The target was an HTH AsnC-type domain-containing protein, a member of a family of microbial transcription regulators. The site in question was a patch where helices, strands and loops meet, presenting a mixture of hydrophobic and polar side chains.

Target sequence: MSAQLDQYDCKIIHHLQQNGRLTNQELAEMVGLSTSQCSRRRILLEQKNIIAGYYAQISPIADPTPITGIIELKITNYNHENYENFINFVQITSSIKDIYKLTGHYDFLFKVAVKDFNEMSQLISRLSSNEFCVCNLNTSIVLEKLKENSITY

The binder was a 66-residue minibinder with two helices, and it began with this sequence: RPLTRREIRALKREYLLEVIRLFAEFEEELRRVSPDDRAARKAIEERYNALFNEAKARYLERLRSA

The two are predicted to dock like this:
């Protein structure tokens, strides 16, 4: 199903990407619509899943999971059941924030966020268990986030 | 006295560099032990968990200091 977006819908999306807490009145002033027109358009964009969600960015002072890691891994000799079990596990694991299936040497890249080393160690241990047929696993600890989701730090 | 933004950033960077160093040492020790020697691997995990907890505690204490 294709969504058709006009110039006002695109402006609404653009401004909300920068500040998701804009009121419909503030948004209307920025876009050049009435408040009611912005409200209706915003609701439709949300209902059509064009605006898929809103999220808070948390300051390091209050960050419960300050250690960010990049895990790259390769799975070998898996059958459908083992693959399905692996995918289900990583998708429901709260410390795994992003999952990418790769081309190249590794099959997957995960961005993870953990509260401490014990949580990281437990995650690596579980991913390395015989259950998932992981043959190569590489973990890097992120020293600094310089830019993320088009936000420069 | 309260810490400046630059000082807080420096403390966090110092902490994460220590975490990175400890993690590299942890991985090296695990490579020297058979994957099947669960007792040796668990002992390494417990020792490094303690070292990481100590590093975290020092970092948090320095964030609180005036």
């Amino acid at each position: 199903m294709s969504a058709q977006l006009d110039q006002y819908d695109c402006k609404i999306i653009h401004h909300l990407q920068q500040n998701g807490r804009l009121t419909n009145q503030e948004l209307a002033e920025m876009v050049g619509l009435s408040t009611s027109q912005c409200s209706r358009r915003r609701i439709l964009l949300e209902q059509k899943n064009i605006i898929a969600g809103y999220y808070a960015q948390i300051s390091p002072i209050a960050d419960p999971t300050p250690i960010t890691g990049i895990i790259e891994l390769k799975i070998t000799n898996y059958n459908h059941e083992n693959y399905e079990n692996f995918i289900n596990f990583v998708q429901i694991t709260s410390s795994i924030k992003d999952i990418y299936k790769l081309t190249g040497h590794y099959d997957f890249l995960f961005k993870v966020a953990v509260k401490d080393f014990n949580e990281m160690s437990q995650l690596i241990s579980r991913l390395s268990s015989n259950e998932f047929c992981v043959c190569n696993l590489n973990t890097s600890i992120v020293l600094e986030k310089l830019k993320e989701n088009s936000i420069t730090y | 006295r309260p810490l400046t933004r630059r000082e807080i950033r420096a403390l966090k960077r110092e902490y994460l560099l220590e975490v990175i160093r400890l993690f590299a040492e942890f991985e090296e020790e695990l490579r020297r032990v058979s994957p099947d020697d669960r007792a040796a691997r668990k002992a390494i995990e417990e020792r490094y968990n303690a070292l990481f907890n100590e590093a975290k505690a020092r970092y948090l204490e320095r964030l609180r200091s005036a």

All structures were modelled, and every gain, loss or tie in binding was a computed judgment rather than a measurement. Each variant was built on the current lead, the best design up to that point, and compared with it. Swaps always refer to binder residues.

The first variant was L17N, in helix 1. The starting design could not be placed reliably on the target, so L17 had no known partners. Predicted affinity decreased. The variant could not be placed either, leaving no contacts to explain the loss. In general, asparagine offers less hydrophobic surface than leucine and is less at home in a helix, and either could have mattered.

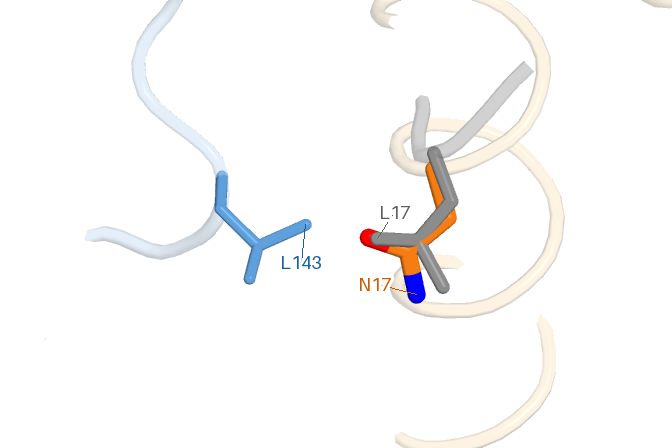
L17N is shown near target L143, with the old side chain in gray, the new one in orange and the target in blue. These views use one predicted model apiece and draw its polar contacts as dashes; only those that persist from model to model count as bonds in the text.

F52I+K56H changed two helix 2 residues, neither with an established contact. The modelled interaction got weaker, and the binding mode remained uncertain. The pair removed both an aromatic ring and a long, positively charged side chain, and the cost could not be assigned to either.

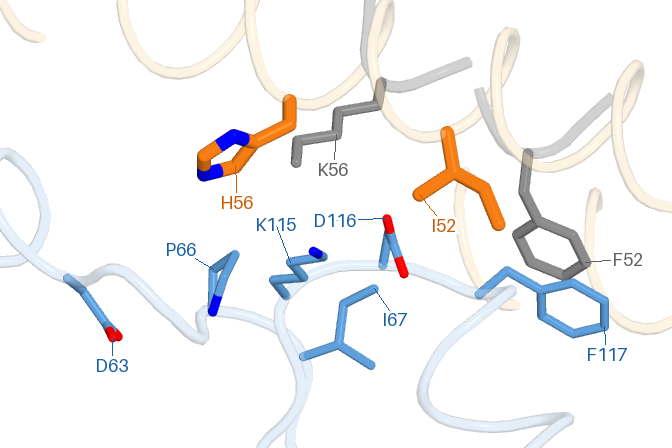
F52I and K56H appear with target D63, P66, I67, K115, D116 and F117.

R13F+E45S altered a charged residue on each helix, again with no known partners. The combination was predicted to diminish binding. No dependable model of the complex emerged to say whether the lost charges or the new side chains were responsible.

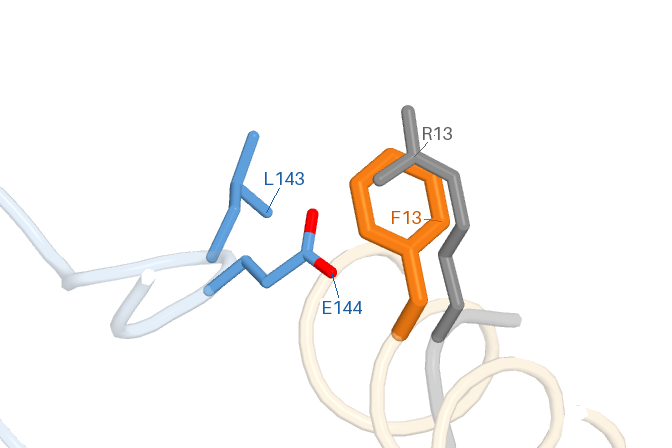
R13F is drawn beside target L143 and E144.

K56R exchanged the helix 2 lysine, whose contacts were unknown, for the other strongly basic residue. Predicted affinity stayed about the same. Arginine keeps the charge and offers more hydrogen-bonding options, but on its own it did not settle the binder into a defined position.

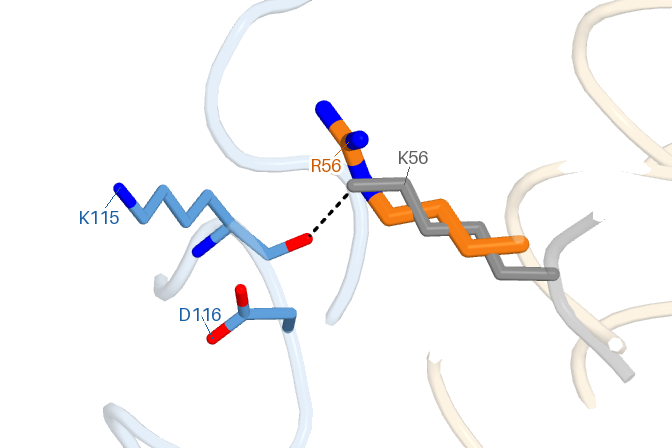
K56R is shown with target K115 and D116.

E45H put histidine in place of a helix 2 glutamate that also had no assigned partner. The modelled interaction was essentially unchanged, and the placement stayed unresolved. The negative charge there seemed dispensable at this stage, and the starting design remained the current lead.

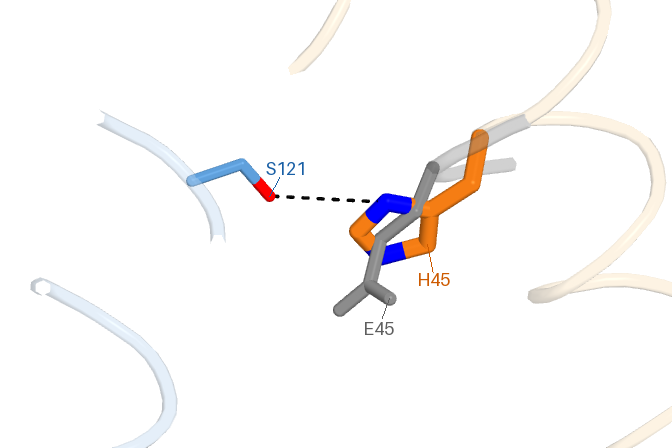
E45H appears next to target S121.

N53Y+K56R changed two residues about a turn apart on helix 2, neither yet tied to any part of the target. Predicted affinity increased greatly, and the binder now had a well-defined position. Y53 lay against target D116 and hydrogen-bonded to it, while R56 hydrogen-bonded to the backbone of target P60 and rested on target P66.

Tyrosine suits such a spot because its ring supplies a broad contact surface and its hydroxyl can donate a hydrogen bond. Since K56R alone had made little difference, the tyrosine was probably the deciding addition, although it may have needed the arginine beside it. This variant became the current lead.

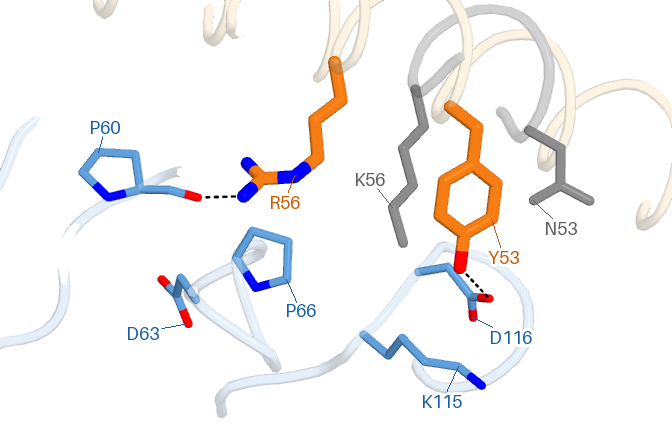
N53Y and K56R are drawn with target P60, D63, P66, K115 and D116.

V19S+N49E involved both helices. Binder V19 had touched target F117. Binder N49 had sat against target D116 and N118, hydrogen-bonding to D116 and to the backbone of F117 and N118. The modelled interaction got much weaker.

S19 still reached F117, but E49 kept only contact with N118 and a hydrogen bond to it through backbone. The binder shifted, so that its F52 met target N118 while its R13, L17 and I20 left target L143. Asparagine can both donate and accept hydrogen bonds, whereas glutamate ordinarily only accepts them and would bring a negative charge close to D116. That was a plausible cause, though a polar serine beside F117 may also have hurt.

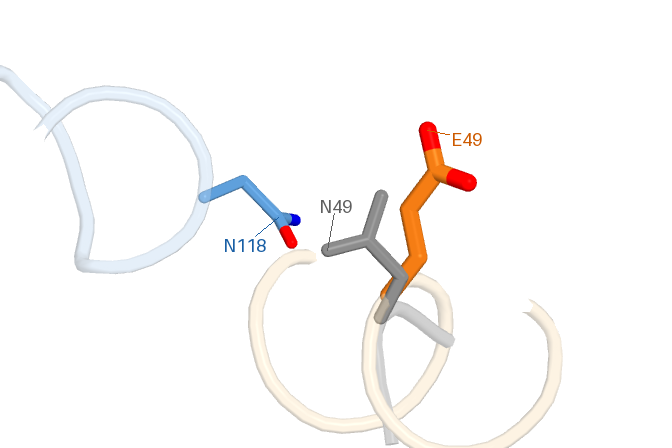
N49E is shown near target N118, with the earlier binder laid onto the variant's pose.

R64V replaced an arginine near the end of helix 2 that only grazed target I61. Predicted affinity decreased. The valine actually made fuller contact with I61, so the contacts did not explain the result. Valine's poor fit to helical backbones was one possibility.

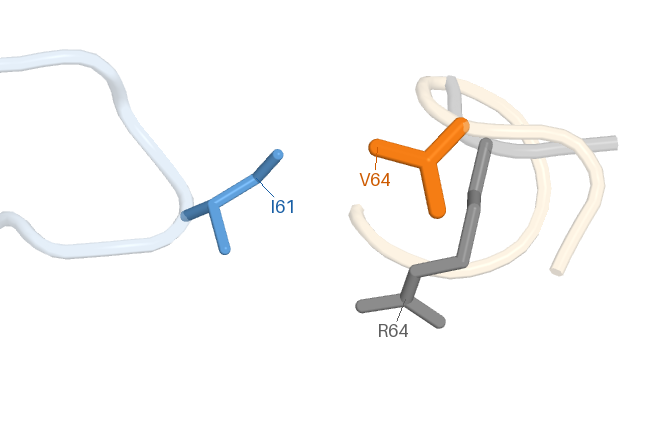
R64V appears beside target I61.

Y53A trimmed away the tyrosine that lay against target D116 and hydrogen-bonded to it. This was predicted to diminish binding sharply. Alanine held no lasting contact with the target, and the binder slid into another arrangement. Its I8, K12 and V19 picked up target I61, P66 and I67, respectively, while its V19 and L22 left target F117 and its F23 left target M120. Because this swap was made alone, it was good evidence that Y53 helped hold the whole binder in register.

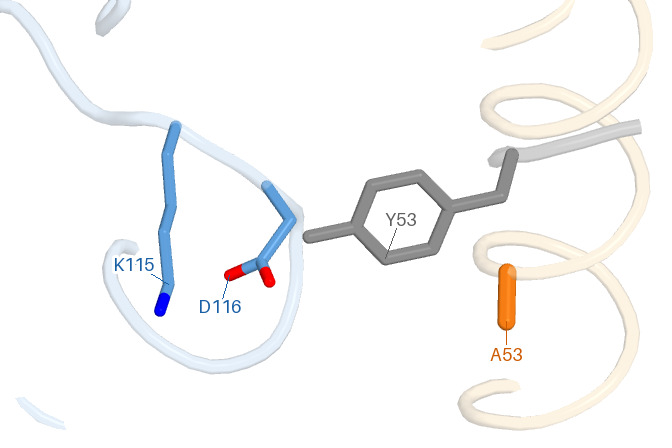
Y53A is drawn with target K115 and D116.

R56W put tryptophan where arginine had bonded to the backbone of target P60 and leaned on target P66. The modelled interaction became far weaker, and the binder could no longer be positioned with confidence. Aromatic rings often sit well against proline, but a bulky, rigid indole probably could not reproduce arginine's flexible reach to the backbone.

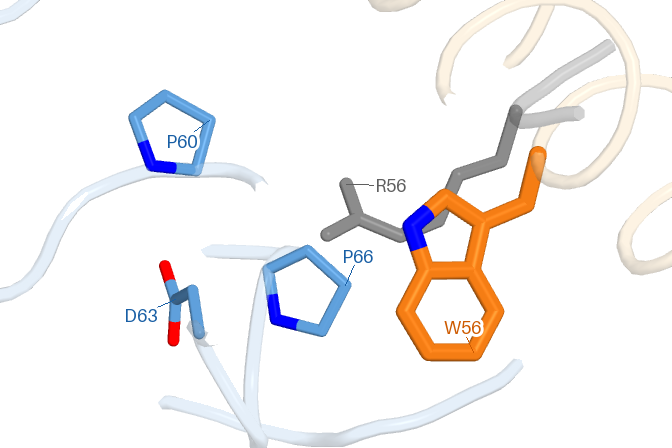
R56W is shown with target P60, D63 and P66.

R13Q+L60M touched both ends of the interface. Binder R13 had rested on target L143 and formed a salt bridge with target E144, while binder L60 had covered target P60 and I61. Predicted affinity fell steeply, and the defined binding mode disappeared. Neutral glutamine cannot form a salt bridge, which offered one explanation, but the more flexible methionine might also have fitted poorly.

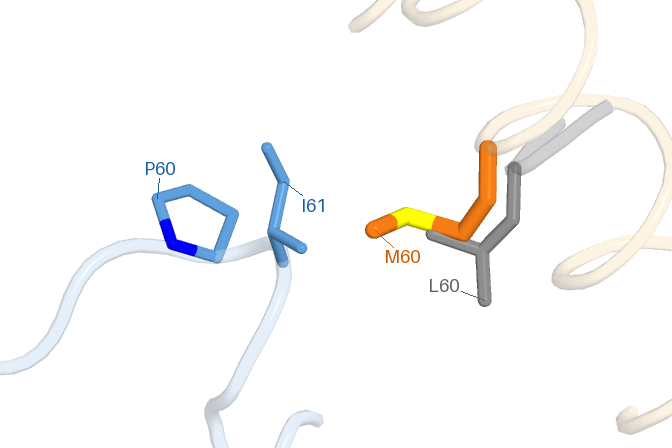
L60M in the binder appears with target P60 and I61.

L16M+E45V replaced a helix 1 leucine that touched target L143 and a helix 2 glutamate that hydrogen-bonded to target S121. The pair was predicted to boost binding. M16 stayed on L143, and V45 gave up the hydrogen bond and settled against target N118.

Methionine may have moulded itself better to L143, or valine may have spared the cost of stripping water from a charged group at the interface. Neither swap was tested alone, so the credit stayed shared. Both were carried forward in the current lead.

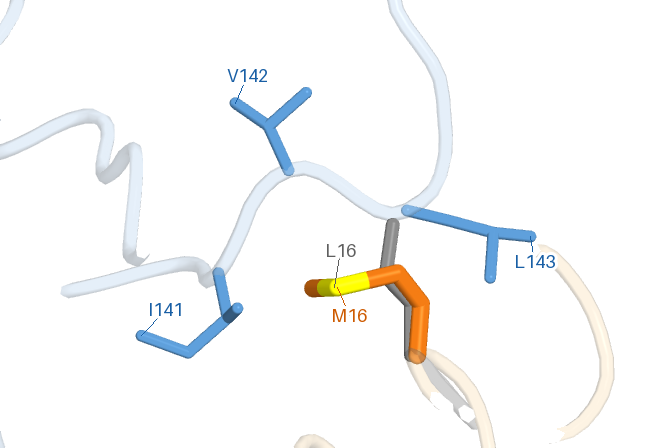
L16M is drawn with target I141, V142 and L143.

F26M changed a helix 1 phenylalanine that had contacted target F117 and S121. The modelled interaction got stronger. M26 touched only F117, but the neighbouring helix gained contacts, with binder V45 reaching target S121 and binder N49 lying against target F117. A slimmer, more flexible side chain seemed to let these residues seat more closely, a reminder that a swap can act through its neighbours. The current lead now included M26.

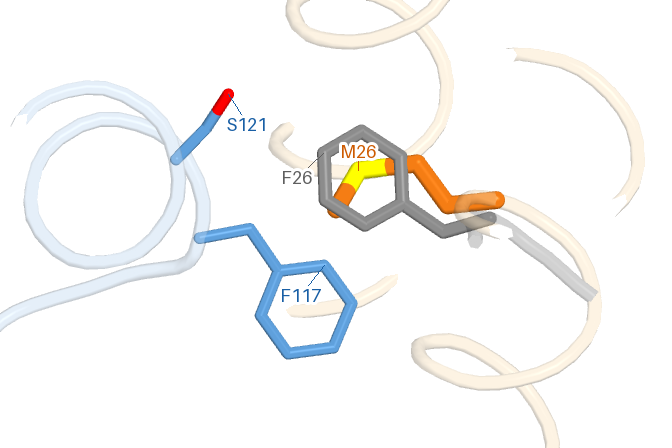
F26M is shown beside target F117 and S121.

R13A+V19M removed the arginine that engaged target L143 and E144 and lengthened the valine that touched target F117. Predicted affinity decreased greatly, with no trustworthy placement for the variant. Alanine could supply neither the charge nor the long aliphatic stem of arginine, and methionine may have crowded F117. Every variant that replaced R13 had lost ground, which suggested that it mattered, but each had also carried a second swap.

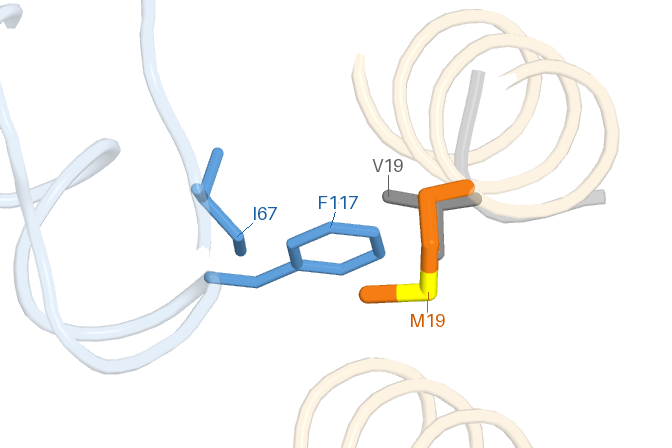
V19M appears with target I67 and F117, with the variant laid onto the earlier design's pose.

V45L+N49M altered neighbouring turns of helix 2. Binder V45 had rested on target N118 and S121, and binder N49 had touched target D116 and F117 while hydrogen-bonding to D116 and the backbone of F117 and N118. The modelled interaction weakened drastically, and the binder's position became uncertain. Methionine could not replace the amide's hydrogen bonds, echoing the earlier loss that involved N49E, although the larger leucine could have contributed.

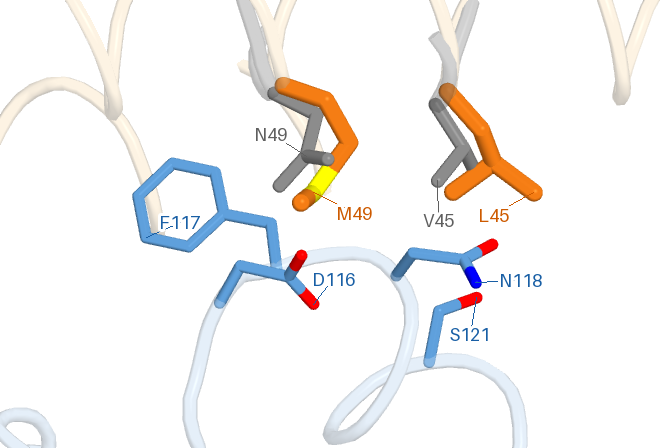
V45L and N49M are drawn with target D116, F117, N118 and S121, with the variant laid onto the earlier design's pose.

F52M+L63R replaced two hydrophobic residues of helix 2. Binder F52 had lain against target I67, D116 and F117, and binder L63 against target P60. Predicted affinity was roughly preserved.

M52 kept the same partners, while R63 found no consistent one. Binder R56 moved its hydrogen bond from the backbone of target P60 to that of K115, and binder L60 lost touch with target P60 and I61. This end of the interface apparently had some freedom to rearrange, though offsetting effects could not be excluded. Neither swap was kept.

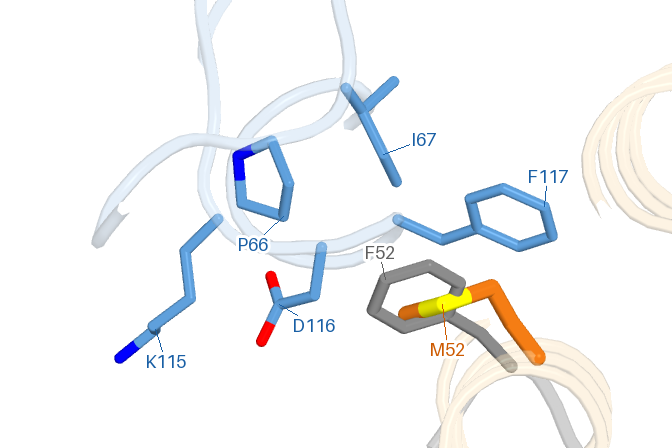
F52M is shown with target P66, I67, K115, D116 and F117.

F23M changed the helix 1 phenylalanine that spanned target F117, M120, T139 and I141. It was predicted to diminish binding severely. M23 retained F117, M120 and I141 but lost T139, and farther away binder L60 came off target P60. The broad, rigid ring probably filled this largely hydrophobic hollow in a way that a thin chain could not. The same exchange had helped at position 26, so its value depended on the surroundings.

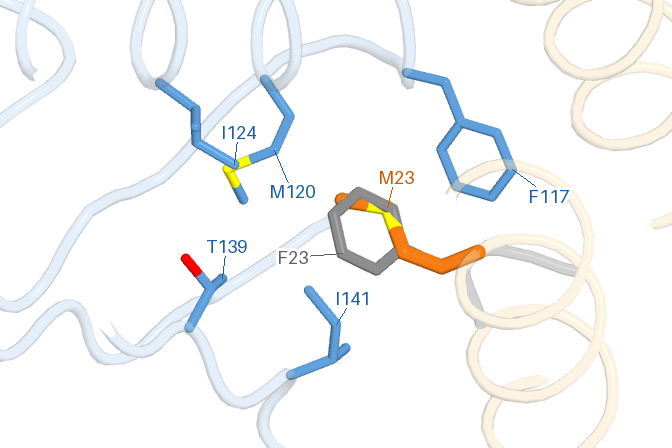
F23M appears among target F117, M120, I124, T139 and I141.

Y48H+R64Y replaced a helix 2 tyrosine that touched target F117 and the arginine that, in the current lead, rested on target I61. The modelled interaction was about as strong as before. H48 maintained the contact with F117, suggesting that a smaller ring could serve, while Y64 only brushed I61. These swaps were not carried forward.

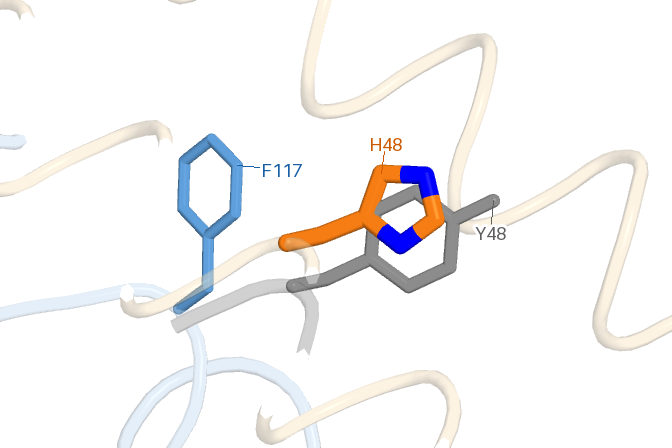
Y48H is drawn next to target F117.

The best design overall carried L16M+F26M+E45V+N53Y+K56R. Its predicted affinity was far higher than that of the starting design, and its interface was modelled with confidence.

Final sequence: RPLTRREIRALKREYMLEVIRLFAEMEEELRRVSPDDRAARKAIVERYNALFYEARARYLERLRSA

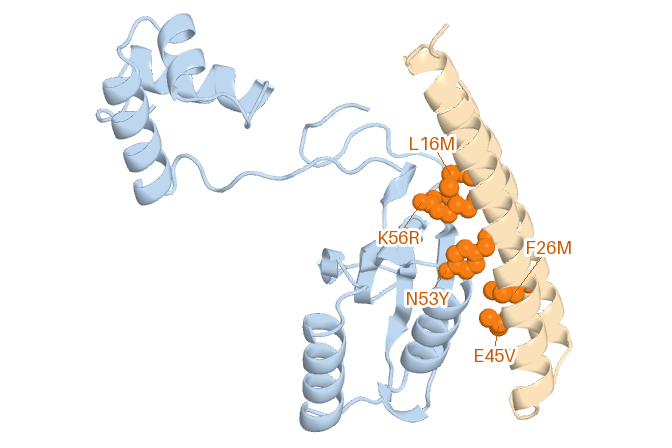
The whole final complex is shown with the target in pale blue, the binder in pale orange and the side chains that differ from the start as orange spheres.

Taken together, the predictions favored a binder that surrounded target F117 with mostly hydrophobic side chains from both helices: V19, L22, F23, M26, Y48 and F52. Position 23 called for the phenylalanine ring, which also reached target M120, T139 and I141, whereas position 26 did better with flexible methionine. Beside this core, the models favored precise polar contacts, with binder Y53 bonding to target D116, binder N49 to D116 and the adjoining backbone, and binder R56 to the backbone of target P60.

On one flank, the favored design covered target L143 with M16, L17 and I20 and paired R9 and R13 with target E144. On the other, binder L60, L63 and R64 lay over target P60 and I61, where the requirements seemed looser. Valine at position 45 and methionine at 16 were favored as a pair, and histidine at 48 and methionine at 52 appeared tolerable.

The clearest swaps to avoid, according to the predictions, were F23M, Y53A and R56W, followed by L17N and R64V. Replacing binder R13, N49 or V19 also looked risky, although that evidence came only from paired swaps.